# Side-chain replacements in a minibinder against a bacterial DUF3224 protein

The target is a bacterial DUF3224 domain-containing protein.

Target sequence: MPQAVGTFETEWDERVHDEEEGVSRFSATVSKVFRGDLDGTASLQVLRTVGQVRTSAGYVAMERVNATLHGRSGTFVLQHNGTMSGGKFALSVVMVPDSGTGELKGLAGEMVIVNADGKHSYAFDYTLAD

Starting binder sequence: MKHMSMEEKKELGKKIAEEVAKEKGLNLDDYTPILFLLKDGFALFLLDEDGEIAAAVKFDVEEDSYTEIEDPDDVFNDYWLNDMI

Backbone model:
Amino acid sequence: MPQAVGTFETEWDERVHDEEEGVSRFSATVSKVFRGDLDGTASLQVLRTVGQVRTSAGYVAMERVNATLHGRSGTFVLQHNGTMSGGKFALSVVMVPDSGTGELKGLAGEMVIVNADGKHSYAFDYTLAD
Amino acid sequence: MKHMSMEEKKELGKKIAEEVAKEKGLNLDDYTPILFLLKDGFALFLLDEDGEIAAAVKFDVEEDSYTEIEDPDDVFNDYWLNDMI
Repeated sequence: MPQAVGTFETEWDERVHDEEEGVSRFSATVSKVFRGDLDGTASLQVLRTVGQVRTSAGYVAMERVNATLHGRSGTFVLQHNGTMSGGKFALSVVMVPDSGTGELKGLAGEMVIVNADGKHSYAFDYTLAD
Repeated sequence: MKHMSMEEKKELGKKIAEEVAKEKGLNLDDYTPILFLLKDGFALFLLDEDGEIAAAVKFDVEEDSYTEIEDPDDVFNDYWLNDMI
């Protein structure tokens, strides 16, 4: 299974929607610049909720990537589901089925994101029908 | 500028957690330490078993020191979300 690796940088614009009974809802727009085996940009729409216990939270996002992937150009969409509770993290970042365009038609995969030393790294395990 | 590896930050984070717990009169065994790695250091949170933050500090590698975090609930969530996206 091919793997693409590299780094990315983010830029954020967050909006508070509301808080009711100590449960807060937020939205954000995030831009990314990918470097490495993915080379290009992405935009995300993020929704998140912070619970009554303020260290308990969750988010979902849709991320549209416009990039070359090992030399093939196109777009695709990743969907995020992230949770935090009791100091434990869970994150799923997977392609929306059949969201690949251009040379990326037929792309499927999942991404692992690691923040190490203040730098975001990714590993994208994928399949691409030729 | 001094560079500290991810493993060195994690090791120092454990030491700082002990120091912070002692300073605040906490038994560290009753808390869950959470470390967020930052470019210039790290942030350390001690969570009780209900998930409440009992202590929060930010360590700066260049200054070789830490300070208390203001508004720790909000800061925790900013670091967490930034780690994931």

All structures and outcomes here are computed predictions, and none is a laboratory measurement.

## Trial 1: L47T, N77Y, D83S, M84L

What do L47T, N77Y, D83S and M84L do to the starting design?

Prediction: The variant ranks far worse. It cannot be placed reliably on the target, so only the old contacts are known. Binder Leu47 rests on target Thr55, binder Asn77 and Asp83 hydrogen-bond to the target's Arg54 backbone and Asn115 respectively, and binder Met84 lies against target Tyr59, Phe89 and Leu91. Disturbing all these sites together may be too much. The starting design remains the current lead.

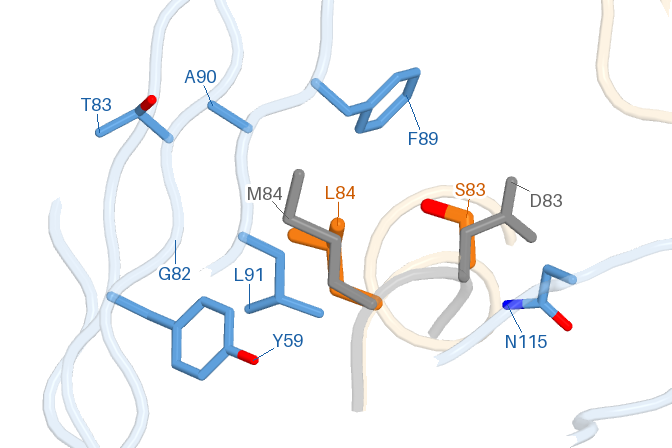
M84L and D83S near target Tyr59, Phe89, Leu91 and Asn115, with old side chains gray, new ones orange and target residues blue. In every panel, a dashed line is a polar contact in that particular model; the discussion ignores those that don't recur across predictions.

## Trial 2: L38P, D73Y, L81I

How does the design fare with L38P, D73Y and L81I?

Prediction: It ranks better. In the binder's second helix, Tyr73 keeps the aspartate's contact with target Arg54 and adds Thr55, plausibly because a ring offers more packing surface. Binder Ile81 meets target Trp12, Arg48 and Tyr59, as leucine does. Loop residue Pro38 still only grazes the target, but neighboring Leu37 gains a backbone hydrogen bond with target Asp117, perhaps because proline stiffens the loop. All three replacements carry forward, their separate shares unknown.

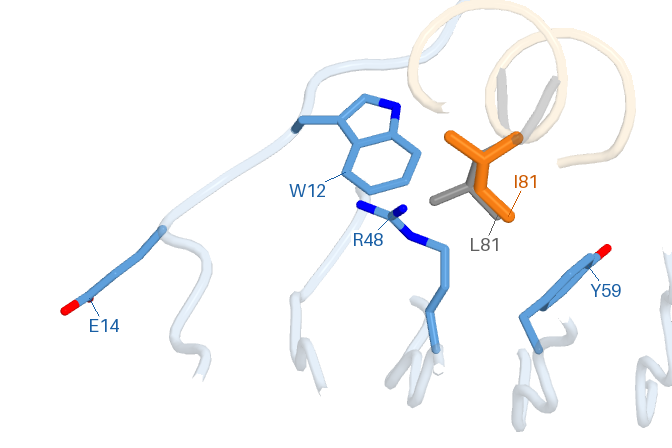
L81I beside target Trp12, Glu14, Arg48 and Tyr59.

## Trial 3: K9R, D83V, I85L

What follows from K9R, D83V and I85L?

Prediction: The set is predicted to impair binding. Binder Arg9 preserves the salt bridge to target Asp117, and binder Val83 still touches target Asn115. At the binder's tip, Leu85 retains target Trp12 and Tyr59 but loses Val46, so isoleucine's branching may fit this hydrophobic patch better. The current lead stays.

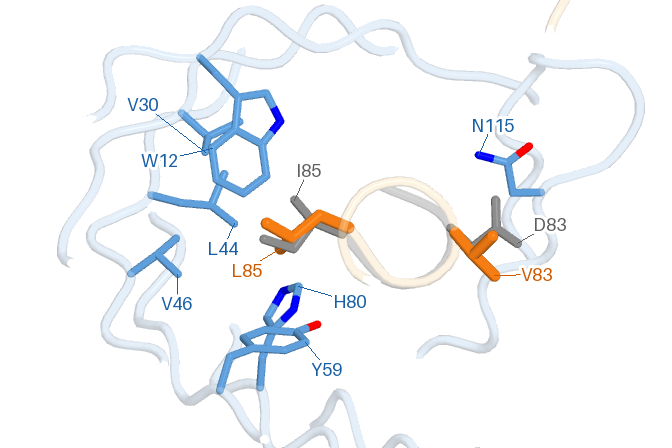
I85L and D83V with target Trp12, Val46, Tyr59 and Asn115.

## Trial 4: M6G, Y73E, F76E

What is the effect of M6G, Y73E and F76E?

Prediction: The predicted effect is strongly negative, and no dependable binding arrangement emerges. In the current lead, Tyr73 and Phe76 together cover target Arg54, Thr55 and Met84. Glutamates probably substitute poorly for that packing, even near an arginine. Glycine may also loosen the binder's first helix, where Met6 has little target contact. The set is dropped.

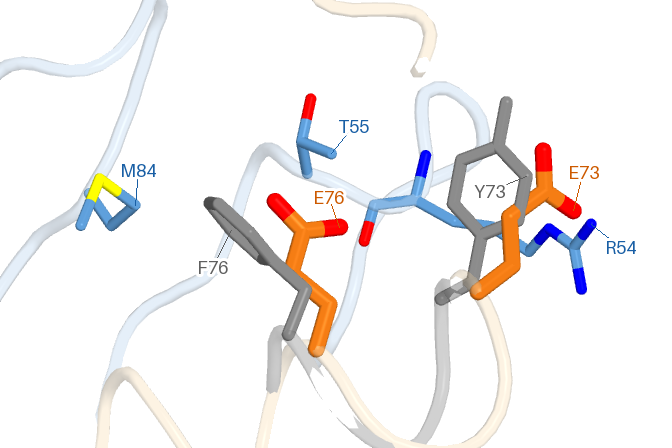
F76E and Y73E, superimposed on the earlier design's pose, near target Arg54, Thr55 and Met84.

## Trial 5: I53L, Y73R, M84F

Where do I53L, Y73R and M84F leave the design?

Prediction: It ranks far worse than the current lead. Binder Leu53 stays on target Thr55, but binder Arg73 loses that residue and sits against target Arg54, where like charges may repel. Binder Phe84 keeps methionine's partners and adds target Ala90. The extra contact does not rescue the variant, which is set aside.

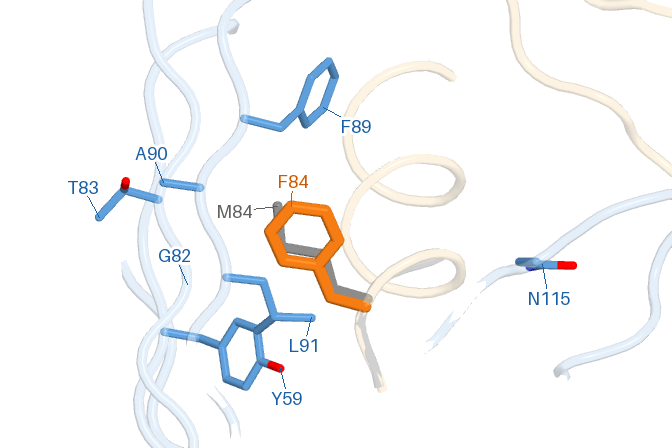
M84F among target Tyr59, Phe89, Ala90 and Leu91.

## Trial 6: K39A, N77Q, I81L

How do K39A, N77Q and I81L compare with the current lead?

Prediction: The variant ranks about the same and is not adopted. Binder position 39 only skims the target with either residue. Binder Gln77, a longer amide than asparagine, preserves the contact with target Val50 and the hydrogen bond to the Arg54 backbone. Binder Leu81 loses target Tyr59, possibly offset by new backbone hydrogen bonds from binder Asn82 and Met84.

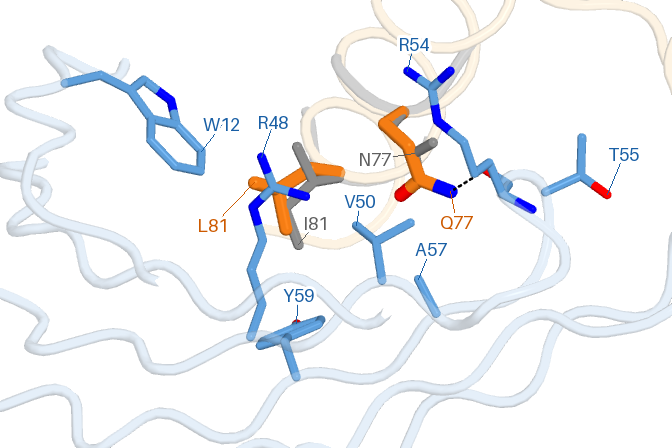
N77Q and I81L near target Trp12, Arg48, Val50, Arg54 and Tyr59.

## Trial 7: V61L, N77A, I81A

What happens with V61L, N77A and I81A?

Prediction: They are predicted to impair binding greatly. Binder Ala77 cannot form a side-chain hydrogen bond to target Arg54 and also loses Val50. Binder Ala81 reaches target Trp12 but no longer Arg48 or Tyr59. Since binder position 61 has no lasting target contact, the stripped helix face is the likelier cause. Nothing carries forward.

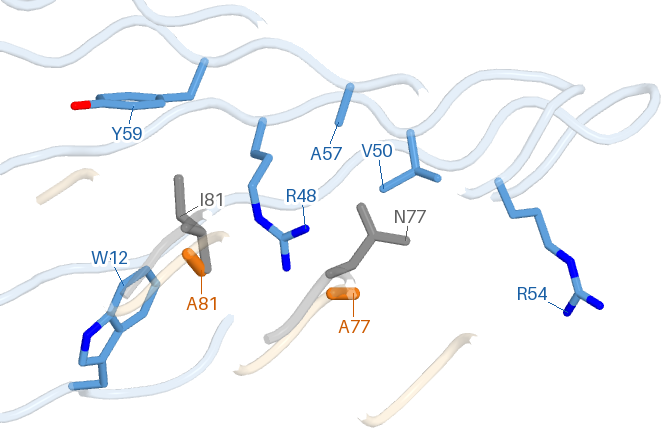
I81A and N77A facing target Trp12, Arg48, Val50 and Arg54.

## Trial 8: I34Y, D50W, D83H

How does the design respond to I34Y, D50W and D83H?

Prediction: It ranks far worse, so the current lead stands. On the binder's first strand, Tyr34 keeps isoleucine's contact with target Gly87 and adds a hydrogen bond to its backbone. Binder Trp50 remains marginal, and binder His83 stays on target Asn115. The backbone bond between binder Leu37 and target Asp117 disappears, which may contribute, though the contacts hardly explain so large a drop.

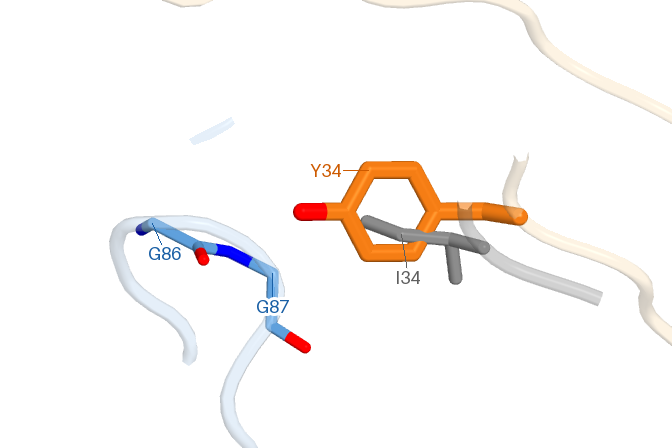
I34Y next to target Gly86 and Gly87.

## Trial 9: K39R, L47M, Y73R

What comes of K39R, L47M and Y73R?

Prediction: The predicted effect is strongly negative. Binder Arg39 gains a hydrogen bond to the backbone of target Gly118, and Met47, on the binder's second strand, adds target Gly86. Yet binder Arg73 again loses target Thr55 while lying against Arg54. Its presence here and in trial 5 makes it a suspect, although neither trial isolates it. The set is discarded.

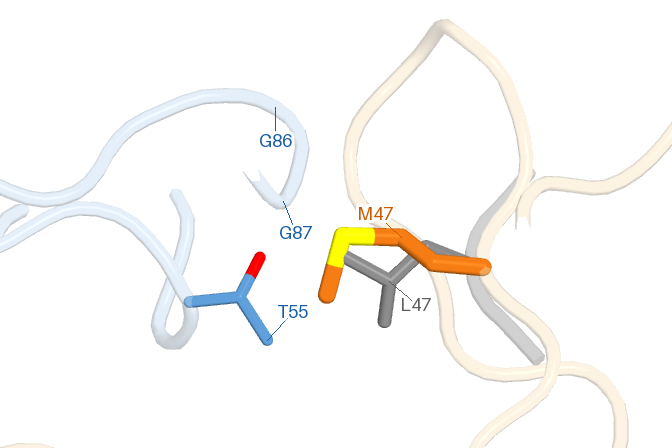
L47M beside target Thr55, Gly86 and Gly87.

## Trial 10: E52Q, F76M, N77Q

What do E52Q, F76M and N77Q bring?

Prediction: Together they are predicted to improve binding. Binder Met76 covers target Thr55 and Met84 as phenylalanine does, binder Gln77 retains asparagine's contacts, and binder Gln52 just brushes target Val53. The gains appear nearby: binder Asp74 forms a salt bridge with target Arg54, and the backbone of binder Met84 bonds to target Tyr59. The helix may be settling more favorably. This variant becomes the current lead.

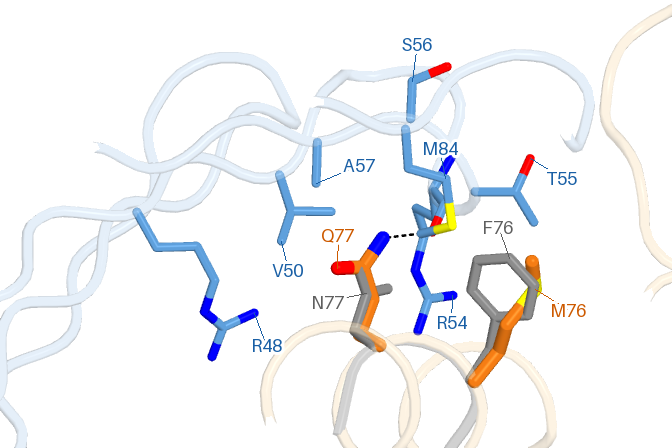
N77Q and F76M with target Val50, Arg54, Thr55 and Met84.

## Trial 11: W80G, D83S, I85V

How does a variant with W80G, D83S and I85V rank?

Prediction: It ranks about level with the current lead. Binder Trp80 spreads over a broad target surface including Ala57, Gly58, Tyr59, Met84 and Phe89, nearly all of which glycine gives up. Binder Ser83 loses the hydrogen bond to target Asn115, and binder Val85 loses target Val46. Binder Met84 picks up target Gly82, Thr83 and Phe89, perhaps compensating, but the contacts do not fully explain the tie. The current lead is kept.

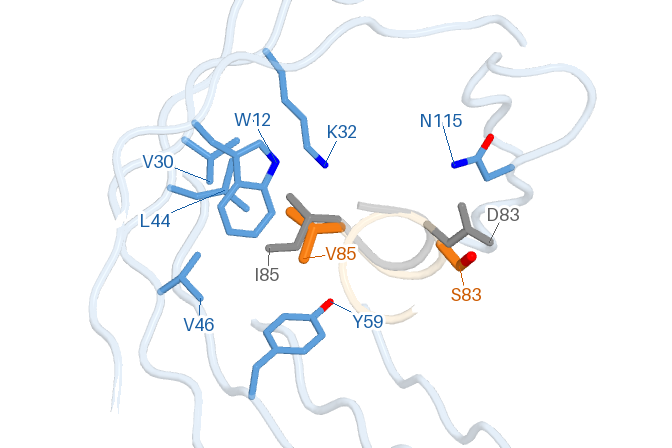
I85V and D83S near target Trp12, Lys32, Val46 and Asn115.

## Trial 12: L47I, M76W, M84F

What results from L47I, M76W and M84F?

Prediction: The design ranks worse. Binder Ile47 trades target Thr55 for Gly86, while binder Trp76 adds a hydrogen bond to the target's Thr55 backbone. Binder Phe84 gains target Phe89 but stops packing against Tyr59. Binder Ile34, Leu37 and Trp80 also lose contacts, suggesting that the bulkier rings shift the fit. None of the replacements is retained.

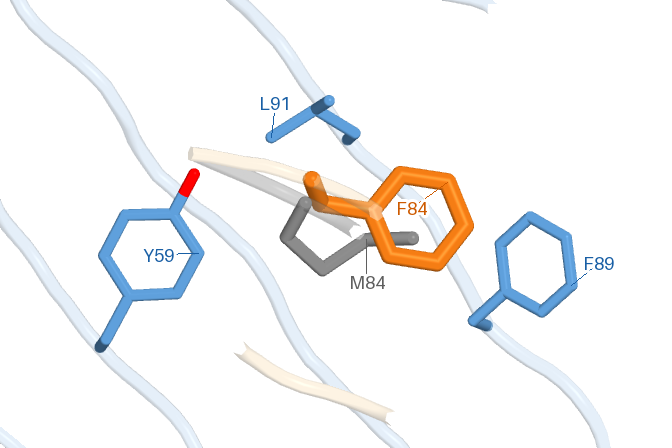
M84F against target Tyr59, Phe89 and Leu91.

## Trial 13: S5T, I34V, Q77N

What is the outcome of S5T, I34V and Q77N?

Prediction: The predicted effect is neutral, and the current lead stays. Binder Thr5, like serine, makes no steady contact. The shorter binder Val34 holds target Phe89 but loses Gly87. Binder Asn77 engages target Val50 and Arg54 just as glutamine does, so either amide seems to serve.

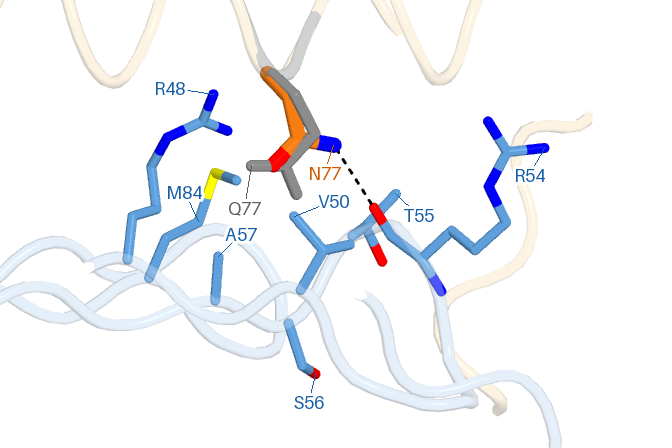
Q77N near target Arg48, Val50, Arg54 and Thr55.

## Trial 14: K9H, L37F, L47W, G51M

How do K9H, L37F, L47W and G51M affect the design?

Prediction: They are predicted to impair binding severely. Binder His9, shorter than lysine and mostly uncharged, loses the salt bridge to target Asp117. Binder Phe37 loses its backbone bond to that same residue and its packing against target Ala116. Binder Trp47 and Met51 add contacts around target Gly86 and Gly87, apparently too little to offset the weakened hold on the Asp117 loop. The variant is dropped.

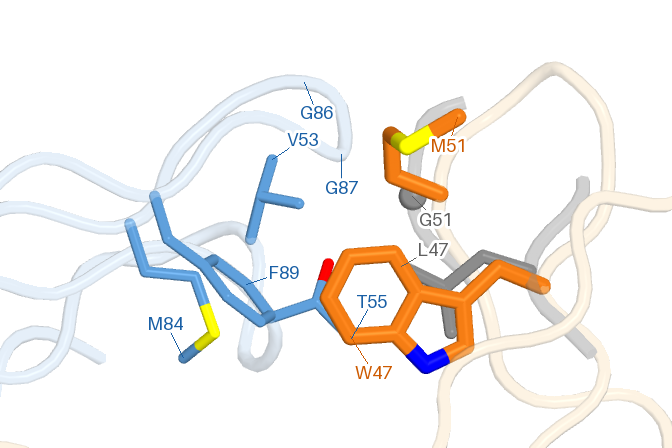
L47W and G51M with target Thr55, Met84, Gly86 and Gly87.

## Trial 15: F36V, D74N, M84D

What do F36V, D74N and M84D change?

Prediction: The variant ranks far worse and is not kept. Binder Val36 no longer reaches target Phe89, and binder Asn74 reduces the salt bridge with target Arg54 to a hydrogen bond. Binder Asp84 still meets target Tyr59 and Leu91, but a charge among these hydrophobic side chains is probably costly. Binder Leu37 also loses target Ala116 and Asp117. Any of these changes could contribute.

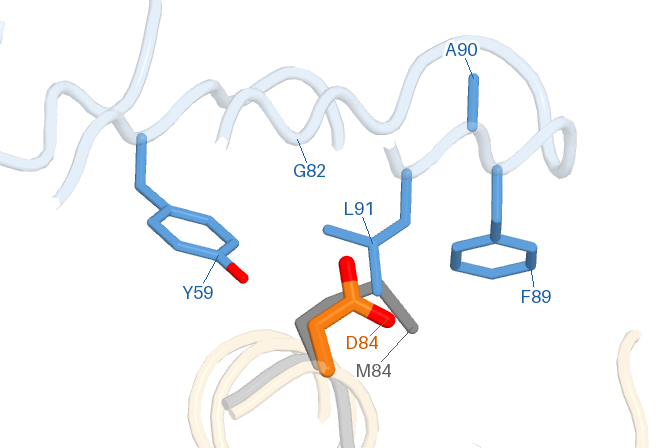
M84D among target Tyr59, Phe89 and Leu91.

## Trial 16: M1G, I34V, I81L, M84Q

Where does the design stand after M1G, I34V, I81L and M84Q?

Prediction: Binding is predicted to be essentially unchanged. Binder Gly1 stays off the interface, binder Val34 keeps isoleucine's partners, and binder Leu81 again loses target Tyr59. Binder Gln84 holds target Tyr59 but gives up Leu91. Being uncharged and similar to methionine in length, it may be an adequate stand-in. The current lead remains.

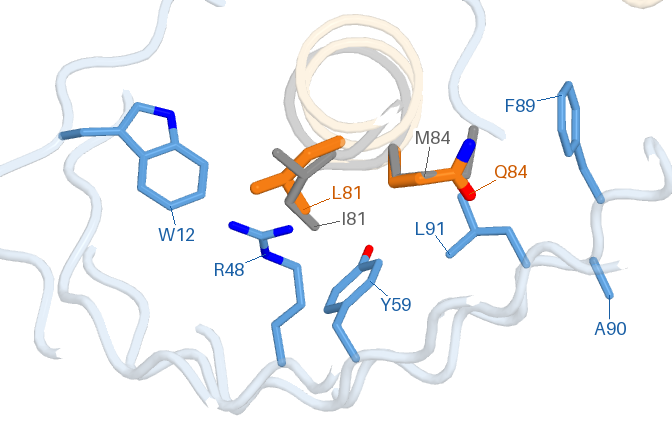
M84Q and I81L beside target Trp12, Arg48, Tyr59 and Leu91.

## Trial 17: I34W, L37K, P38R, D83Q

What happens when I34W, L37K, P38R and D83Q are combined?

Prediction: The predicted effect is strongly negative. With Lys37 and Arg38, the binder's loop loses its backbone bonds to target Asp117 and Gly118. Binder Trp34 spreads onto target Met84 and Lys88 but may crowd its neighbors, since binder Phe36 and Leu47 lose their target contacts. Binder Gln83 also lacks aspartate's hydrogen bond to target Asn115. These replacements go no further.

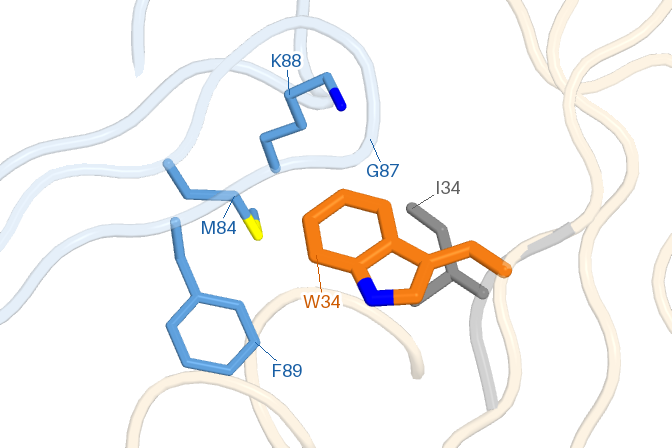
I34W with target Met84, Gly87, Lys88 and Phe89.

## Trial 18: M6P, L12K, Y31M, G51S

How does the design do with M6P, L12K, Y31M and G51S?

Prediction: It ranks better and becomes the current lead. In the binder's first helix, Pro6 rests against target Asp117, whereas methionine only grazes target Ala116. Binder Ser51 preserves glycine's backbone bond to target Thr55, and binder positions 12 and 31 have no lasting target contact before or after. The new packing may help, but effects within the binder's own fold are also possible.

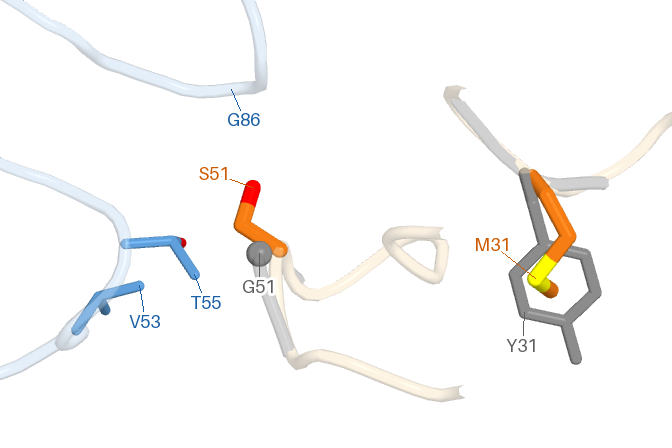
G51S and Y31M, shown with target Val53, Thr55 and Gly86.

## The resulting design

The trial 18 variant is the best overall and ranks far better than the start, with a confidently predicted interface. It carries M6P, L12K, Y31M, L38P, G51S, E52Q, D73Y, F76M, N77Q and L81I.

Final binder sequence: MKHMSPEEKKEKGKKIAEEVAKEKGLNLDDMTPILFLPKDGFALFLLDEDSQIAAAVKFDVEEDSYTEIEDPYDVMQDYWINDMI

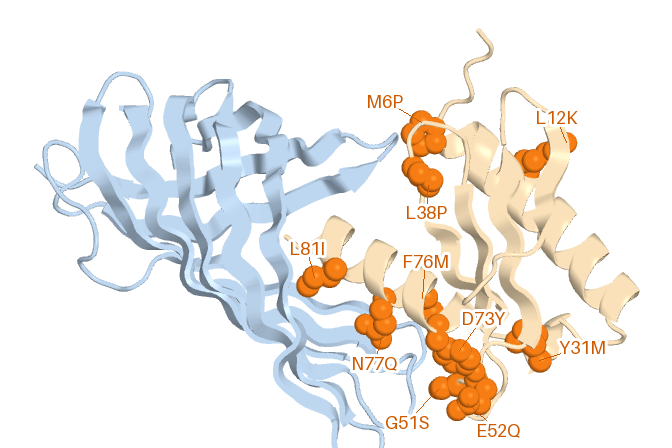
The whole final complex, with the target pale blue, the binder pale orange and side chains that differ from the start as orange spheres.

## What does this target want from a binder?

Because replacements come in groups, preferences at single positions are inferences. The binder's second helix and tip carry most of the modelled interface. Around target Arg54 and Thr55, the predictions favor binder Tyr73, an acidic Asp74, a hydrophobic Met76 and either amide at 77. Near target Trp12 and Tyr59, they favor isoleucine or leucine at binder position 81, a flexible, uncharged methionine or glutamine at 84, and a beta-branched isoleucine or valine at 85. Binder Trp80 covers much surface, yet a variant without it ties, so a broad footprint need not make a residue essential.

The predictions also favor holding the target's Asp117 loop through the binder's Lys9 salt bridge and Leu37 backbone, with prolines at binder positions 6 and 38, while binder Phe36 rests on target Phe89.

They disfavor combinations that give the binder arginine at 73, acids at 76 or 84, alanines at 77 and 81, or large rings at 34, 37, 47 or 84. Added contacts repeatedly accompany a worse ranking when established ones are lost elsewhere.